Designing a minibinder against ribose 5-phosphate isomerase B

A phenylalanine sits in a loop of our target, ribose 5-phosphate isomerase B, with an arginine on one side and an isoleucine on the other. That loop, the helices beside it and a nearby tryptophan form the surface we are looking at. Every structure and outcome here comes from computation, and none has been measured.

The target sequence is: MDTYSSPQTRIGLAADHAGYPLKQALKEYLQRTGLTVVDFGTNSTDSVDYPDYAHPLAQAIQSHTVDCGVAVCGSGNGISIALNHQPGIRAALCWIPELARLARAHNDANVLTLPGRFIASSTAVECLQAFMETPFEGGRHQRRIDKIEE

Our 94-residue starting minibinder is: DIKKKLLERLKKNPKDEDTIFKLGIYLGYKGELEESKKYAKKLEKLTKNPNDKKHYKSVFEDAVKMVKKYPDPDVSFYGYSKEDKEFIDSRLSH

Co-folded model of the target and the binder:
Amino acid sequence: MDTYSSPQTRIGLAADHAGYPLKQALKEYLQRTGLTVVDFGTNSTDSVDYPDYAHPLAQAIQSHTVDCGVAVCGSGNGISIALNHQPGIRAALCWIPELARLARAHNDANVLTLPGRFIASSTAVECLQAFMETPFEGGRHQRRIDKIEE
Amino acid sequence: DIKKKLLERLKKNPKDEDTIFKLGIYLGYKGELEESKKYAKKLEKLTKNPNDKKHYKSVFEDAVKMVKKYPDPDVSFYGYSKEDKEFIDSRLSH
């Protein structure tokens, strides 16, 4: 699948407490688009540990229960790190849409991560749109990606 | 002057959520809490969606908590674009 914009696309969501409000805003946006959304939590602003939410999202991508994911924590770094320790996960931290486009085009990212404390919700939606609609370019980029799991 | 650059951007697009957000958060981290609230309220008025309002409320509350715990925090994480880099670099020009 070269883009995540087909009507059959399934998107997983995850966030810790700092990312929870933005996750809910993005969930509402995605639900209006008619795509299938699977929400792995958290479910409130109560303090939690971000790996507990990164792991179920990663597992859902690995098992093809969802096609891609969106994950949010305070800075985006913690949840990105936890996701990227999981085999086959390529999480890209993005705060402007061009980063999300390149994450797809060059890096075949399958998780968009967002810095929940530092991004406007309209900008997060623009990043999500760029992420979903940008195809992976393949070619030399595929060769480079193949080395990640070596 | 970072504030001046953000105000000039806002003049060109008075309803730009990204610019209003950056102004409010920048001012909050600089300890200008009343002026930060002004932009937080402006953002709330521009946003009809309840989840967007909750997001902005959460972020502005976290900024206040951070300033109380860590006065004068590093705000370099706001800018990665050329324009945002100038914003950050101007803050560091003392």
């Amino acid at each position: 699948m070269d883009t995540y914009s087909s009507p059959q696309t399934r998107i997983g969501l995850a966030a810790d407490h700092a990312g929870y409000p933005l996750k809910q805003a993005l969930k509402e946006y995605l639900q209006r688009t008619g795509l299938t959304v699977v929400d792995f939590g958290t479910n409130s602003t109560d303090s939690v540990d971000y790996p507990d939410y990164a792991h179920p999202l990663a597992q859902a991508i690995q098992s093809h229960t969802v096609d891609c994911g969106v994950a949010v924590c305070g800075s985006g770094n913690g949840i990105s790190i936890a996701l990227n320790h999981q085999p086959g996960i390529r999480a890209a931290l993005c705060w402007i849409p061009e980063l999300a486009r390149l994450a797809r085009a060059h890096n075949d990212a399958n998780v968009l991560t967002l810095p929940g404390r530092f991004i406007a919700s309209s900008t997060a939606v623009e990043c999500l749109q760029a992420f979903m609609e940008t195809p992976f370019e393949g070619g030399r980029h595929q060769r480079r990606i193949d080395k990640i799991e070596e | 002057d970072i504030k001046k650059k953000l105000l000039e951007r806002l003049k060109k697009n008075p309803k730009d959520e990204d610019t209003i957000f950056k102004l409010g958060i920048y001012l909050g981290y600089k300890g200008e809490l009343e002026e930060s609230k002004k932009y937080a309220k402006k953002l709330e008025k521009l946003t009809k969606n309840p989840n967007d309002k909750k997001h902005y409320k959460s972020v502005f509350e976290d900024a206040v908590k951070m300033v109380k715990k860590y006065p004068d925090p590093d705000v370099s994480f706001y800018g990665y674009s050329k324009e945002d880099k100038e914003f950050i670099d101007s803050r560091l020009s003392h």

This design has no reliable predicted placement on the target. Each trial makes substitutions in the best binder so far, which we call the parent.

Trial 1. We begin with N51E/V59L/Y80F, which is predicted to be deleterious. The binder's fourth helix gains a negative charge and a larger aliphatic side chain, and a loop tyrosine loses its hydroxyl. Neither parent nor variant docks convincingly, so contacts cannot tell us why. We keep the starting design.

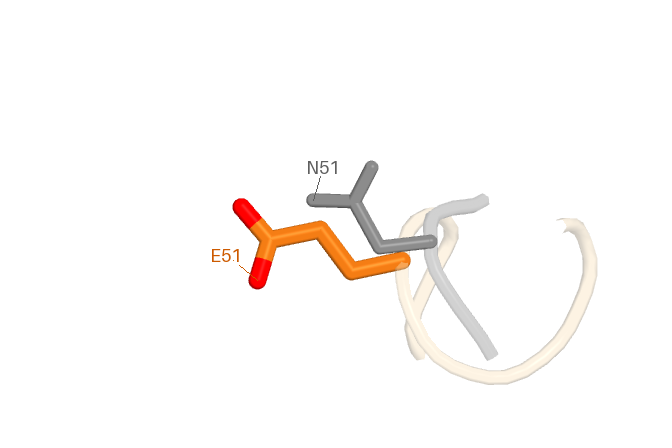
N51E with the parent laid onto the variant's pose, the old side chain gray and the new one orange; target residues, blue in these close-ups, are too distant to appear. The close-ups each come from a single predicted structure, whose polar contacts are dashed; a bond that most other predictions lack is treated as absent in the text.

Trial 2. D18Y/N51M/H55M is also predicted to be deleterious. Polar residues in the binder's second and fourth helices become more hydrophobic, yet no dependable binding mode emerges. The parent stays.

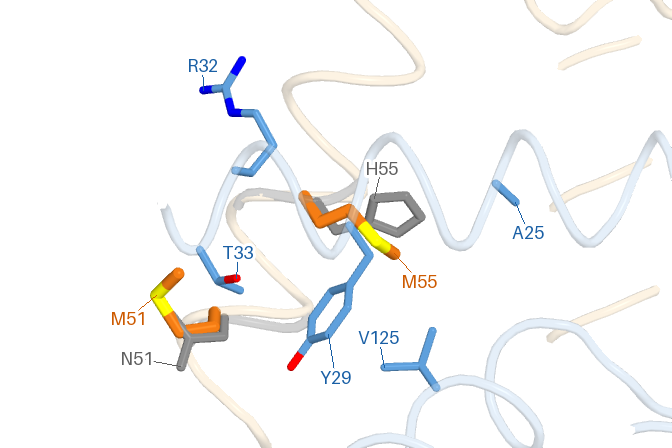
H55M and N51M near target A25, Y29, R32, T33 and V125, with the parent laid onto the variant's pose.

Trial 3. For H55L alone, the prediction is again deleterious. Leucine lacks the imidazole's ability to form hydrogen bonds, but with the placement still uncertain we cannot point to a lost partner. Histidine remains.

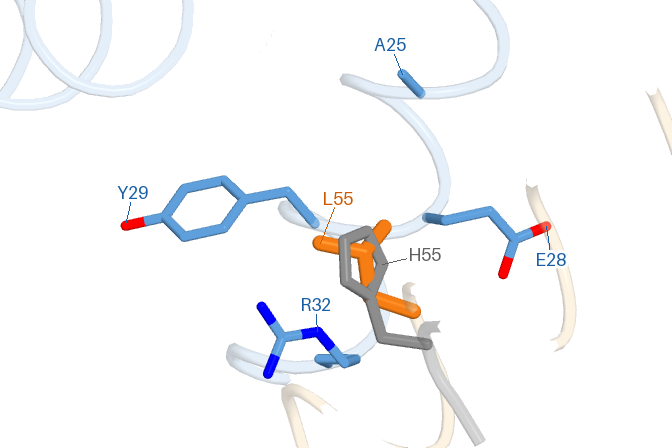
H55L near target A25, E28, Y29 and R32, with the parent laid onto the variant's pose.

Trial 4. Next is D18F, a substitution predicted to be deleterious. Trading a carboxylate for an aromatic ring in the second helix leaves the binder without a credible docking site, and we retain the aspartate.

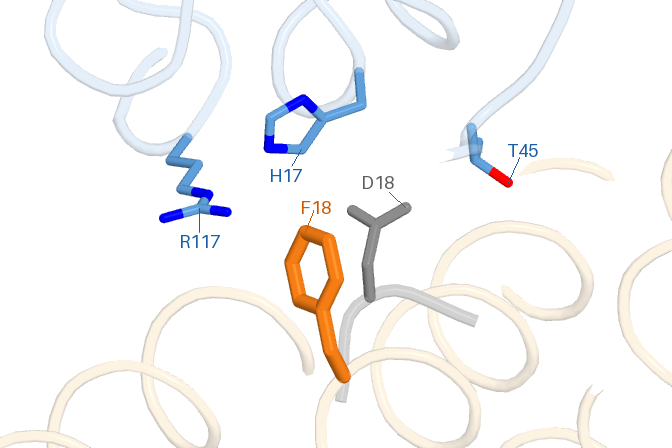
D18F near target H17, T45 and R117, with the parent laid onto the variant's pose.

Trial 5. N51F/F87Q/H94Q is predicted to be beneficial. We now have an interface to read. Binder F51 lies against Q24, A25 and E28 on a target helix, where a small alanine plausibly leaves room for a ring between the longer side chains. Neither new glutamine makes a lasting target contact. F51 is the tempting explanation, although the substitutions arrive together and we cannot separate them. This variant becomes the parent.

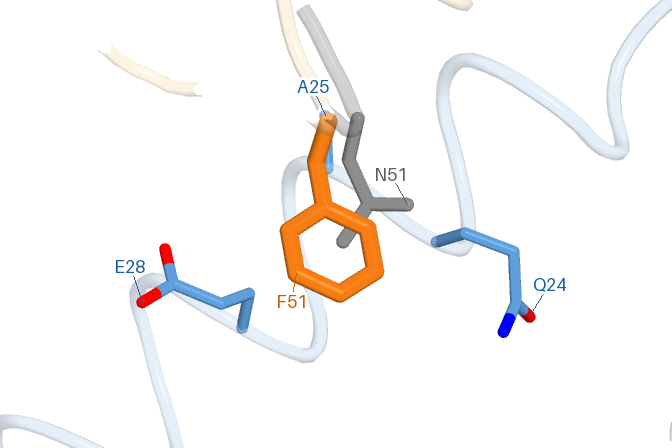
N51F with target Q24, A25 and E28.

Trial 6. E44D is predicted to be strongly beneficial. It shortens an acidic side chain in the binder's third helix, and neither version holds a contact with the target. Elsewhere, binder Y56 switches from hydrogen bonding with target S121 to resting against it. The effect may be indirect, and the contacts do not account for its size. We carry D44 forward.

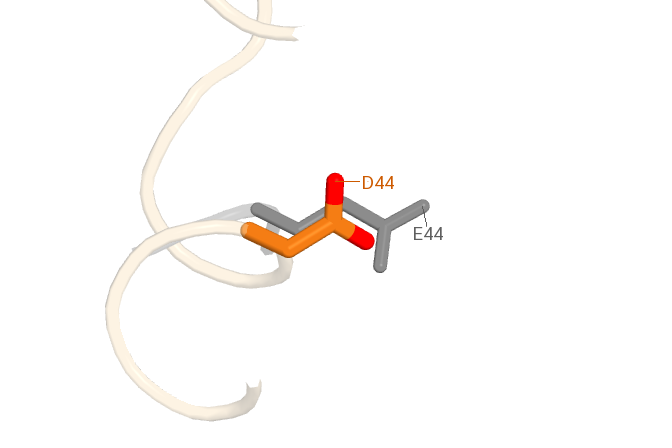
E44D, with no target residue near enough to draw.

Trial 7. With N49W/D52L/H55M, the predicted effect is severely deleterious. In the parent, binder N49 hydrogen bonds to target E28, and D52 to target S121. Binder H55 nestles against target P21, L22 and S121 while bonding to the backbone of I119. The variant no longer docks reliably. Replacing these polar groups with hydrophobic ones probably removes bonds that orient the fourth helix, though no single substitution can take the blame. The parent stands.

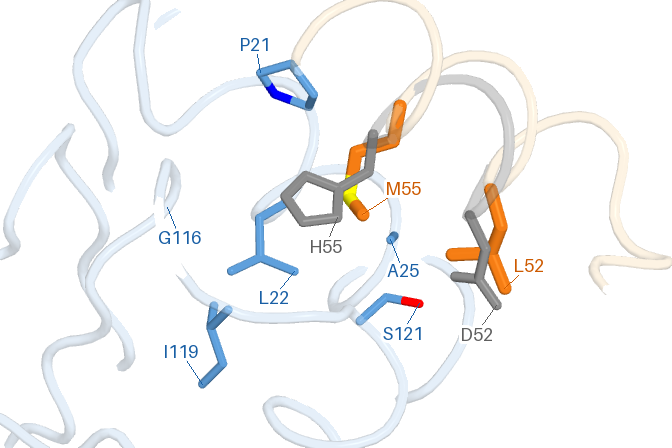
H55M and D52L with target P21, L22, A25, G116, I119 and S121.

Trial 8. E17M proves strongly deleterious in the prediction. Binder E17, in the second helix, only grazes target A120, S121 and S122, and methionine loses even that. Binder D18 gives up its hydrogen bond to target T123, F21 leaves target F118, and D52 no longer packs against target S121. New contacts from binder Y56, D62 and Y78 evidently do not compensate. The carboxylate may suit this serine-rich start of a target helix, where hydrogen bond donors are available. We keep E17.

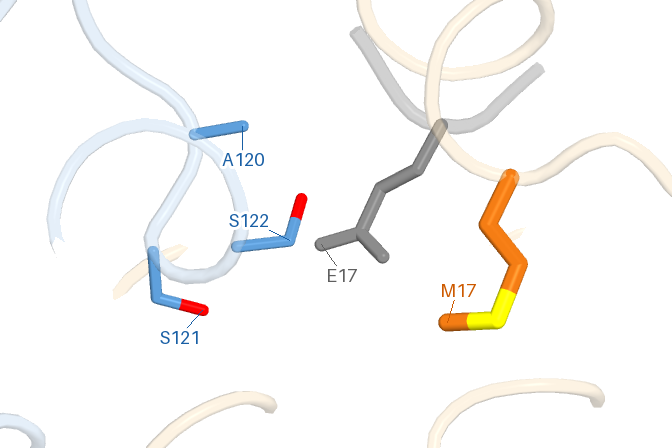
E17M with target A120, S121 and S122.

Trial 9. E17K/N49E/Y78F is predicted to be highly deleterious. Binder K17 loses the glutamate's light contact, and E49 loses the asparagine's bond to target E28, which a like charge could repel. Binder F78 sits more firmly on target F118 than tyrosine did, but the whole binder docks in another way. The result fits a preference for glutamate at 17 without isolating it. The parent is unchanged.

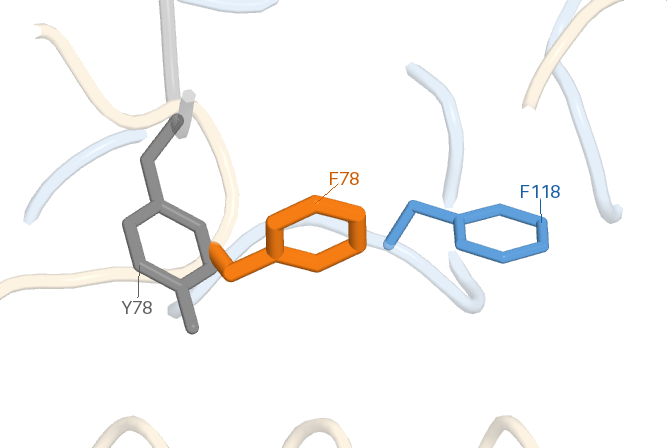
Y78F with target F118, the parent laid onto the variant's pose.

Trial 10. The prediction for Y29F/K54E/H55R is strongly deleterious. Binder position 29 loses its packing on target F118, and position 54 its glancing contact with P21. Binder R55 keeps target P21, L22 and the I119 backbone, and adds a bond to the G116 backbone, but lets go of S121. The binder slides, making fresh contacts through E17 and F51, while F51 leaves target A25 and both D52 and Y56 stop packing on S121. Arginine may be too long here, although its companions could also be responsible. We discard the variant.

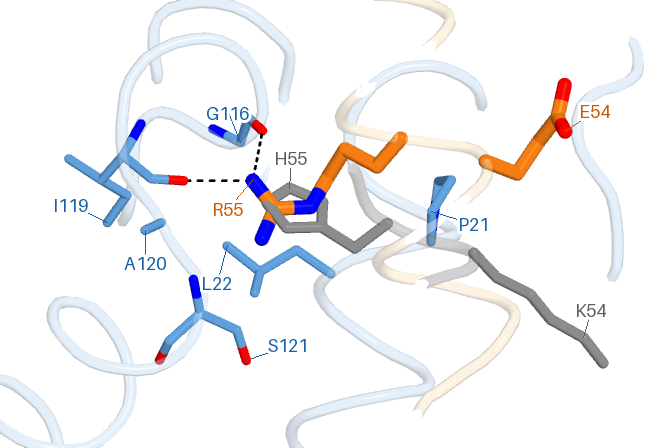
H55R and K54E with target P21, L22, G116, I119, A120 and S121.

Trial 11. E61D is predicted to be beneficial. This fourth-helix position has no persistent target contact before or after, but its neighbor, binder D62, now packs against target R117. Perhaps the shorter side chain helps that neighbor settle beside the positive charge. The variant is our new parent.

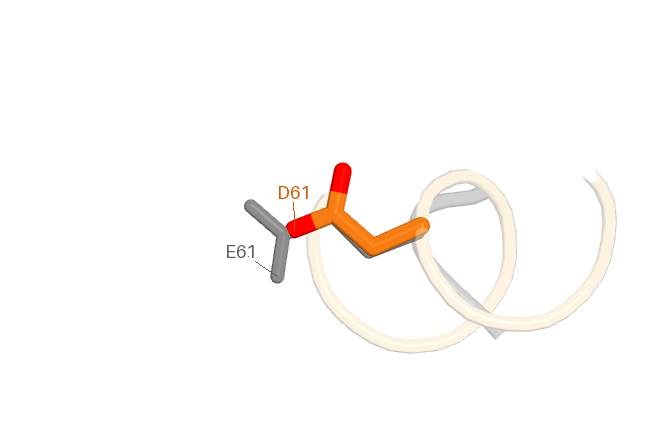
E61D, with no target residue within drawing range.

Trial 12. In the fifth helix, D84E/E86K/R91M gives a beneficial prediction. Binder R91 had no stable partner, whereas M91 lies against target W95 and P115, rings well suited to a flexible, nonpolar side chain. Binder E84 brushes target S75 and N77, and position 86 stays clear. Binder Q87 also gains a hydrogen bond to target N77, and I88 meets target F118. The helix appears to join the interface as a unit, so the credit is shared, and all three substitutions go forward.

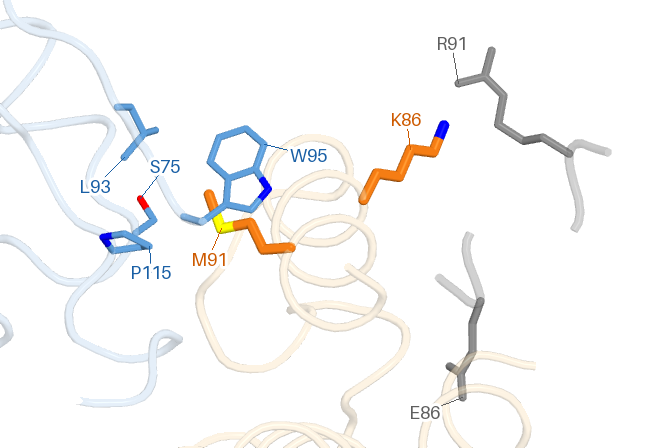
R91M and E86K with target S75, L93, W95 and P115, the parent laid onto the variant's pose.

Trial 13. F21V/N49R/V59Q is predicted to be severely deleterious. In the parent, binder F21 covers target F118, I119 and A120, N49 bonds to E28, and V59 leans on R117. The variant has no trustworthy placement. Valine probably cannot span the phenylalanine's patch, and a possible charge pair between binder R49 and target E28 does not rescue the combination. We stay with the parent.

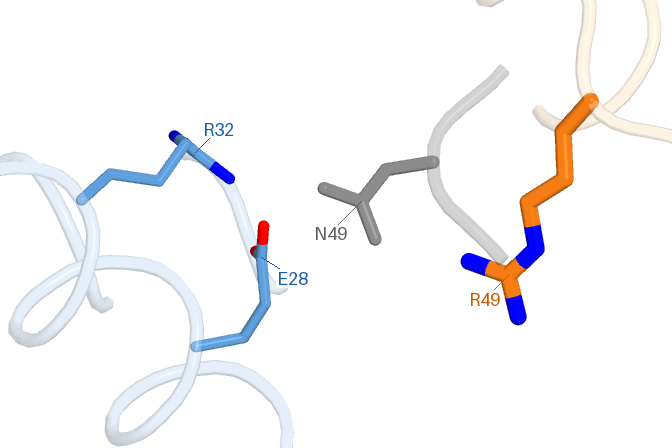
N49R with target E28 and R32, the variant laid onto the parent's pose.

Trial 14. For F51E/Q87F/S90F, we get a strongly deleterious prediction. Binder E51 still touches target A25 and E28 but loses Q24, and it sets one acid beside another. Binder F87 trades the hydrogen bond to target N77 for packing on W95, which the previously unengaged position 90 now reaches too. Binder Q94 loses its bond to W95, while Y78 gains target R117. The added aromatic packing apparently fails to repay these losses, and the parent remains.

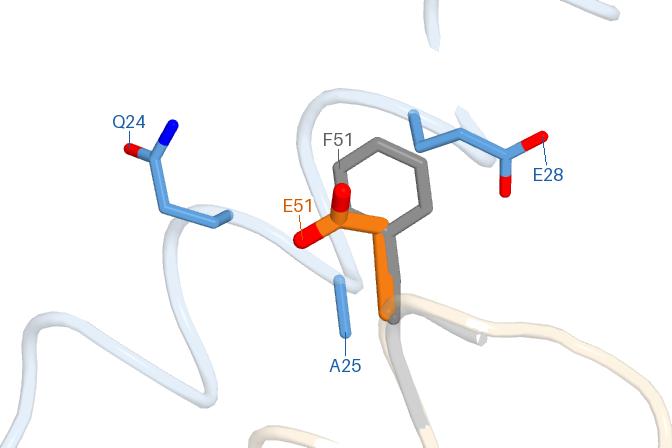
F51E with target Q24, A25 and E28.

Trial 15. T19V/M66Q/S90F is predicted to be neutral. Binder positions 19 and 66 stay off the target, and F90 again rests on target W95. Binder Y78 and Y80 gain packing on target R117 and S75 respectively, but the salt bridge from binder D62 to R117 disappears. F90 seems tolerable, which points toward positions 51 and 87 as the trouble in trial 14. We keep the parent.

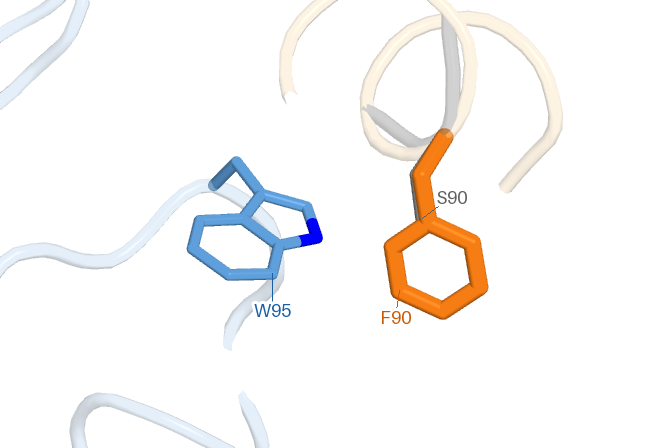
S90F with target W95.

The best design overall comes from trial 12 and carries E44D/N51F/E61D/D84E/E86K/F87Q/R91M/H94Q. It is predicted to be far better than the start, with a confidently modelled interface.

Its sequence is: DIKKKLLERLKKNPKDEDTIFKLGIYLGYKGELEESKKYAKKLDKLTKNPFDKKHYKSVFDDAVKMVKKYPDPDVSFYGYSKEEKKQIDSMLSQ

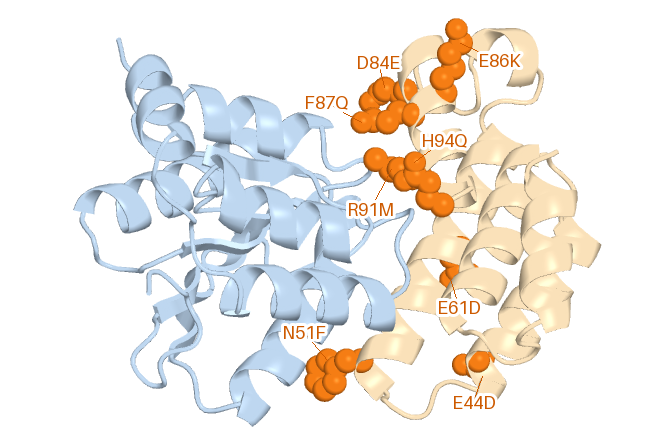
The final complex, with the target pale blue, the binder pale orange and side chains that differ from the start as orange spheres.

So what does this target want? The predictions favor a hydrophobic cradle around its F118, built from binder F21, I25, Y29, Y80 and I88. They favor an aromatic ring at binder 51 over target Q24, A25 and E28, and a nonpolar side chain such as M91 against target W95 and P115. Binder H55 combines packing on target P21 and L22 with hydrogen bonds to S121 and the G116 backbone.

Polar partners complete the modelled interface. Binder E17, D18 and D52 bond to target S122, T123 and S121 respectively, with Y56 alongside. Binder N49 pairs with target E28, Q87 with N77 and Q94 with W95, while V59, D62 and Y80 hold target R117. Away from the contacts, aspartate is favored at binder 44 and 61.

The predictions argue against removing the acid at binder 17. More tentatively, since these substitutions came in groups, they discourage shrinking F21, placing acids beside target E28, and replacing the polar residues at 49, 52 and 55. Extra aromatic packing on target W95 shows no clear predicted advantage.